# Shaping a minibinder against the uS5 alanine N-acetyltransferase

The surface this binder covers on the ribosomal protein uS5 alanine N-acetyltransferase centres on a helix, where exposed hydrophobic side chains lie among lysine and arginine, with loops on either side. A 64-residue minibinder lays two of its own helices across it. All structures here are modelled, so read every effect on binding as a prediction rather than a measurement.

Target: MFGYRIREPECYFITERLIIRLACETDANRLVNYYCRNENFLKPWEPIRDSSYYQLSAWSKRLHIMAEMHRRKSAFHFLLLDKCETEVIGVINFSNVIRGAFQACYLGYSMCEIWQGKGLMYEALIPTIHFMQYQQQMHRIMANYMPHNHRSGNLLKRIGFKPEGYAKAYLQINGEWRDHILMSLITKSNQE

Starting binder: MKKMKLNPEMTVDEVYSAVIEYLDENKDDLSDEVIDSIEQILTLYDSGNTEQIVDEFDKKGLLE

This is the structural model for those sequences.
Amino acid sequence: MFGYRIREPECYFITERLIIRLACETDANRLVNYYCRNENFLKPWEPIRDSSYYQLSAWSKRLHIMAEMHRRKSAFHFLLLDKCETEVIGVINFSNVIRGAFQACYLGYSMCEIWQGKGLMYEALIPTIHFMQYQQQMHRIMANYMPHNHRSGNLLKRIGFKPEGYAKAYLQINGEWRDHILMSLITKSNQE
Amino acid sequence: MKKMKLNPEMTVDEVYSAVIEYLDENKDDLSDEVIDSIEQILTLYDSGNTEQIVDEFDKKGLLE
Repeated sequence: MFGYRIREPECYFITERLIIRLACETDANRLVNYYCRNENFLKPWEPIRDSSYYQLSAWSKRLHIMAEMHRRKSAFHFLLLDKCETEVIGVINFSNVIRGAFQACYLGYSMCEIWQGKGLMYEALIPTIHFMQYQQQMHRIMANYMPHNHRSGNLLKRIGFKPEGYAKAYLQINGEWRDHILMSLITKSNQE
Repeated sequence: MKKMKLNPEMTVDEVYSAVIEYLDENKDDLSDEVIDSIEQILTLYDSGNTEQIVDEFDKKGLLE
């Protein structure tokens, strides 16, 4: 062979400002740095983080499990990287990928505080959602957000997610059970 | 099926180590559904609640 490592081309995206790829075991330092830098910013929007989110060893183990999930296509954990691939700008996670009669998954994402408001998450979600819809053949992608998280709600609506319901005390965020607006995106194959 | 030894006093790091060891020892004998459930429990509940992780494994009959 030509001495190159062959990557899965479907899981590597180059956009105007980003490189987007699956997390792998060599990314442990990048993820520790991401969560350390953004701890206070993310805290109101996410479940309480264990101390292991700030430990290199624990991230190596998480990434080992994540890599197995990527290989079996049961979840996809994307990093949003700068063009030099040195720093994590954000993460996009597709989880609970269940095939067959369900053929659906859940979407979660977060981004660095300093990169907010620049359209970067929209830029990243377009190719990654397309990958899930057409390469991974997801019929339905679900994303849920807290009602006061207007930035996330507006982003999901802009991408084309539609509300389906309201879940009371859906998830424990920052130590409190929080309601969520339930959103879904249905893959269009033969109708509008 | 061989079962895991976990307890709610373990750190998340210790739980990950134990689960990785269990999967390495048993993956050829486990269904994809069981492997997916184990990995999903780890990643979904990995927000710092070891008791919840252990409880979910217990509910699925995966603990001794």

Each mutant changes the binder and is compared with the parent, the best design up to that point.

## The binder's loop and flanking helices

With D46I, predicted affinity decreases sharply. The binder's D46, in the loop after helix 2, forms a salt bridge with the target's R62. Isoleucine cannot pair with that charge, which may be why the model finds no reliable placement for the mutant.

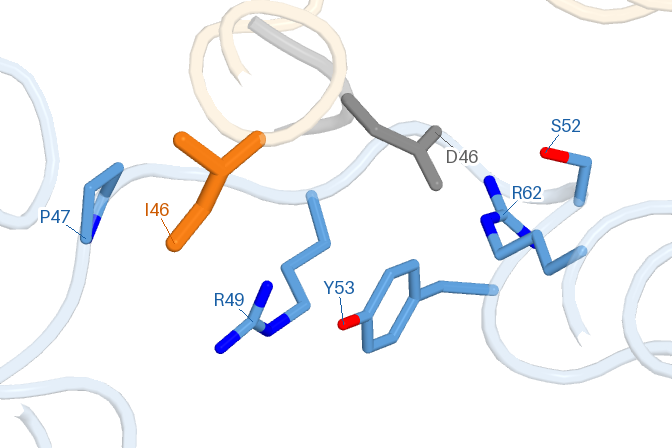
D46I near the target's R62, S52 and Y53, with the old side chain gray, the new one orange and target residues blue. Only one of the repeated predictions is pictured each time, with dashes for its possible hydrogen bonds; the description keeps to bonds found in a majority of the models.

V12F/Q40Y is far less likely to bind, by the model. In the parent, V12 on helix 1 touches the target's D50, and Q40 on helix 2 meets the target's N96. With aromatic rings at both sites, the binding mode becomes uncertain. Bulk is a plausible cause, though either change could be responsible.

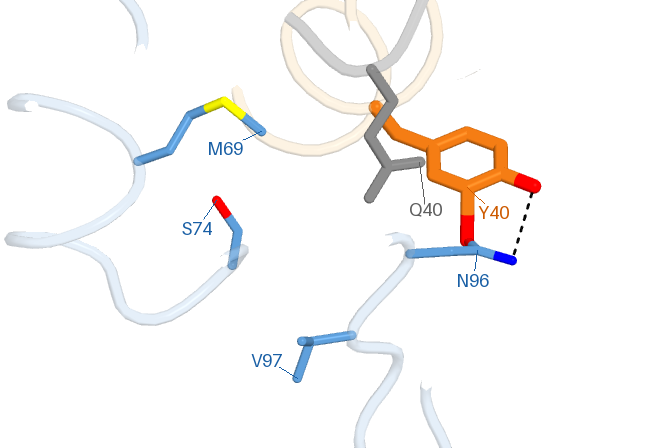
Q40Y beside the target's M69, S74, N96 and V97.

The modelled interface for Y16M/D46A deteriorates badly, leaving no dependable arrangement to inspect. The binder's Y16 normally spreads its ring across the target's K61, R62 and I65. Methionine lacks that flat face, and alanine gives up the charge pairing with R62, so the two losses cannot be separated.

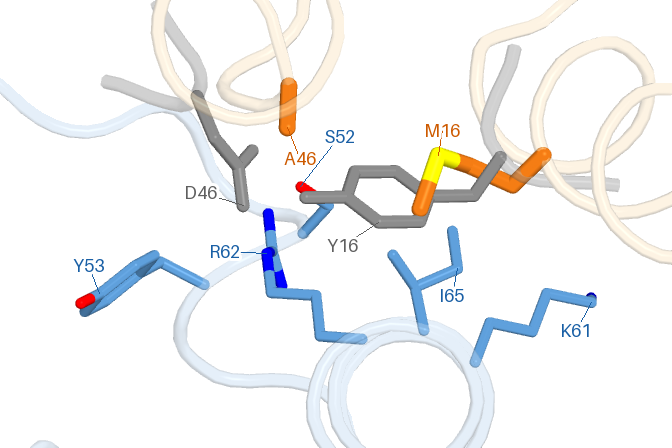
Y16M/D46A with the target's K61, R62 and I65.

L44M increases predicted affinity and becomes the parent. Neither leucine nor methionine at this helix 2 position keeps consistent hold of the target, so the effect is presumably indirect. On helix 1, V12 now reaches the target's S52, D13 hydrogen-bonds to its S57, and S17 nestles against its K61. The binder's E39 loses touch with the target's I65.

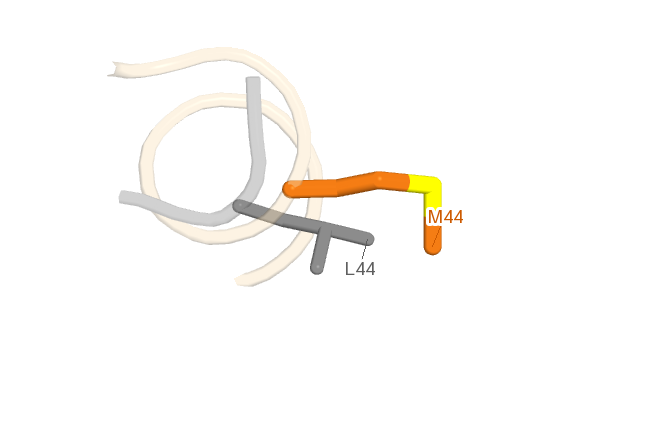
L44M, with no target residue close enough to draw.

## Helix 1, helix 3 and the loop

For S17R, predicted affinity decreases. Serine on helix 1 hydrogen-bonds to the target's K61, whereas arginine only rests against it and probably makes a poor partner for another positive group. The binder's D13 also loses its bond to the target's S57, and D32 its salt bridge with the target's R72.

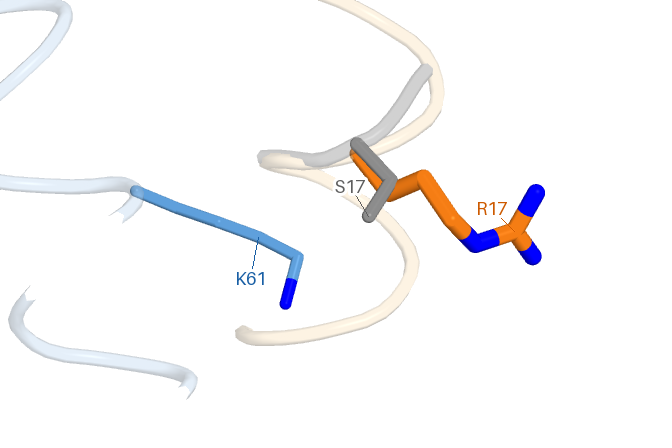
S17R next to the target's K61.

E51K improves the modelled interface and is carried forward alongside M44. This helix 3 position has no lasting contact with the target under either charge. The binder's E39 returns to the target's I65 but drops a hydrogen bond to its S74, and V12 leaves the target's S52. These small trades do not explain the gain.

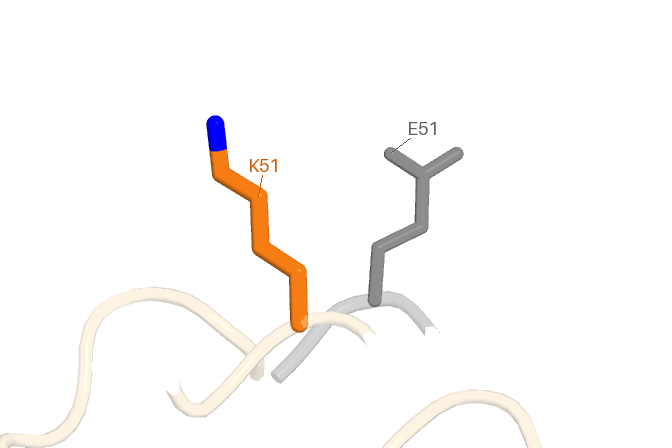
E51K, with no target residue within drawing range.

G48W makes binding much less likely in the model. The backbone of this loop glycine hydrogen-bonds to the target's S52. Tryptophan loses that bond and merely grazes the target's D50, while the binder's S17 loses its bond to the target's K61. Glycine allows backbone angles that other residues resist, and the loop may depend on that freedom.

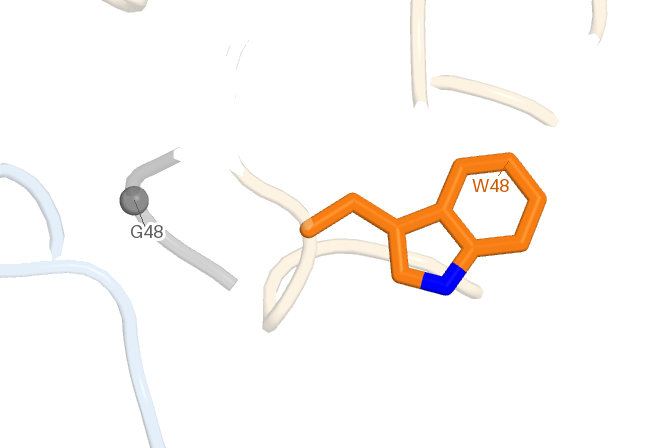
G48W, with the old binder laid onto the new pose and no target residue near enough to draw.

## Helix 2 and the target's R72

Predicted affinity increases with E39Q/M44E, which becomes the parent and retains K51. Glutamine keeps the contacts that E39 makes with the target's I65 and M69, but gives up a salt bridge with its R72. Position 44 only brushes the target's N96, before and after. A neutral amide may sit more comfortably on hydrophobic side chains, or the relocated negative charge may help. Neither change is tested alone.

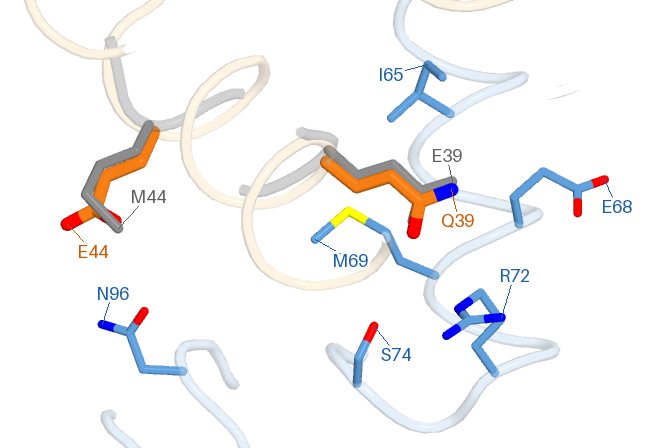
E39Q/M44E with the target's I65, M69, R72 and N96.

I35D brings a steep decrease in predicted affinity. The binder's I35 leans on the target's R72, and although an acid beside arginine sounds attractive, the model cannot settle on a complex. Isoleucine probably supplies a nonpolar surface for the arginine's long stem, and may also support the binder's fold.

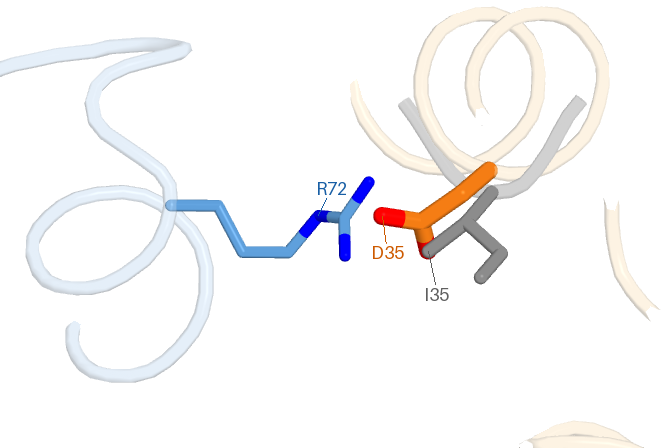
I35D near the target's R72, with the mutant laid onto the parent's pose.

## The edges of the interface

Under V12Y, the modelled interface deteriorates greatly. In this parent, valine fits against the target's small A58, which tyrosine hardly reaches. Further along helix 1, D13, Y16 and S17 lose contacts with the target's A58, R62 and K61, respectively. The ring seems too large for the site, as phenylalanine may have been earlier.

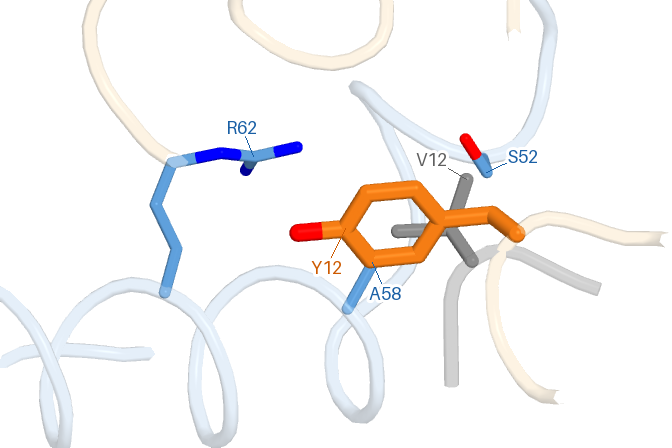
V12Y among the target's S52, A58 and R62.

Q40M/N49T is much less likely to bind, according to the model. Methionine still touches the target's N96 but loses glutamine's hydrogen bond to it. In the binder's loop, threonine lets go of the target's D50, and neighbouring G48 loses its backbone bond to the target's S52. The binder's D24 also ends up near the target's like-charged E68. Either change could drive the decline.

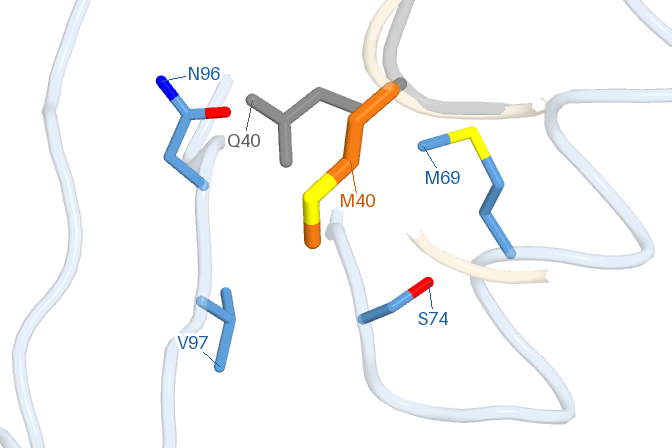
Q40M beside the target's N96, V97, M69 and S74.

## The two helices along the basic face

I35L/E44I decreases predicted affinity by a wide margin. Leucine preserves the contact with the target's R72, while isoleucine at 44 loses the faint one with its N96. The binder shifts on the target: V19 and L23 move onto the target's I65, but D32 and D36 lose their bonds to R72. This mutant alone cannot show which change moves it.

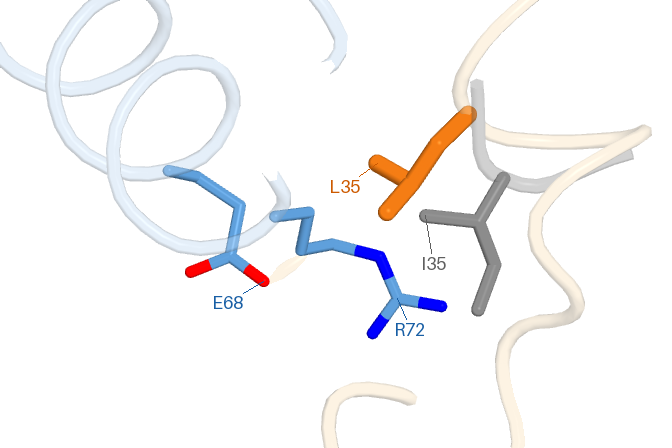
I35L with the target's E68 and R72.

When S17R is made on the present parent, predicted affinity decreases heavily. Arginine again forfeits the hydrogen bond to the target's K61, and this time the two positive charges lie close together. The binder's S47 and G48 also lose their backbone bonds to the target's D50 and S52. Both attempts suggest that K61 prefers a small hydrogen-bonding partner here.

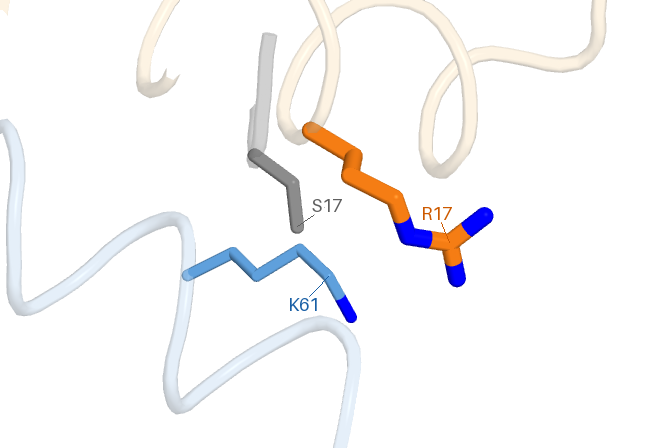
S17R alongside the target's K61.

For I35E/L42P, the model rates binding far less likely and offers no trustworthy placement. The parent's I35 and L42 lie against the target's R72 and I65, respectively. Glutamate repeats the acid substitution at 35, while proline removes a backbone hydrogen-bond donor from helix 2 and could distort it. Either might be enough.

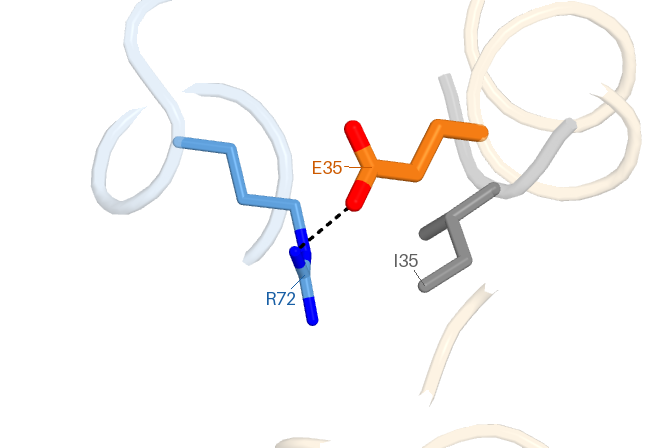
I35E next to the target's R72.

E44K causes a large deterioration of the modelled interface. Lysine loses glutamate's glancing contact with the target's N96, and the binder shifts. A new salt bridge between its D28 and the target's R71 comes with the loss of the D32 and D36 bonds to the target's R72. Those losses also appear with I35L/E44I, which likewise removes E44. Its negative charge may help orient the binder on this basic face, though charge cannot explain the earlier advantage of methionine over leucine.

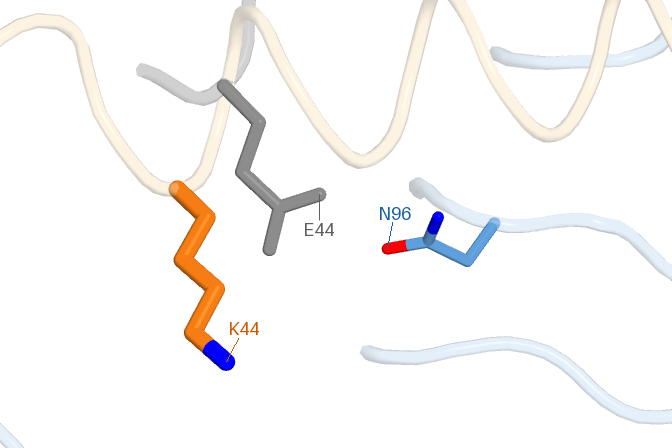
E44K near the target's N96.

## The whole interface

The best design carries E39Q/L44E/E51K relative to the start. Its predicted affinity is far higher, and the model is confident in its interface.

Final binder: MKKMKLNPEMTVDEVYSAVIEYLDENKDDLSDEVIDSIQQILTEYDSGNTKQIVDEFDKKGLLE

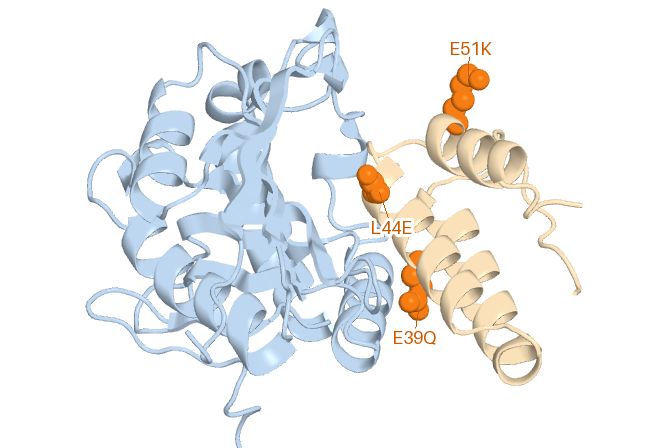
The final complex, with the target pale blue, the binder pale orange and side chains that differ from the start as orange spheres.

The predictions favor a nonpolar centre, with the binder's Y16, I20 and L42 around the target's I65, and Q39 covering I65 and M69. Acids meet the surrounding positive charges: the binder's D13 pairs with K61, D46 with R62, and D32 and D36 with R72, which also rests on the hydrophobic I35.

At the edges, they favor a compact V12, a small polar S17, a hydrogen-bonding Q40, and the binder's S47–G48–N49 loop kept intact against the target's D50 and S52. E44 and K51 are worth retaining despite little or no direct contact. The modelled results argue against aromatic bulk at 12 or 48, positive charge at 17 or 44, an acid at 35 and a nonpolar residue at 46, and proline within helix 2 remains suspect.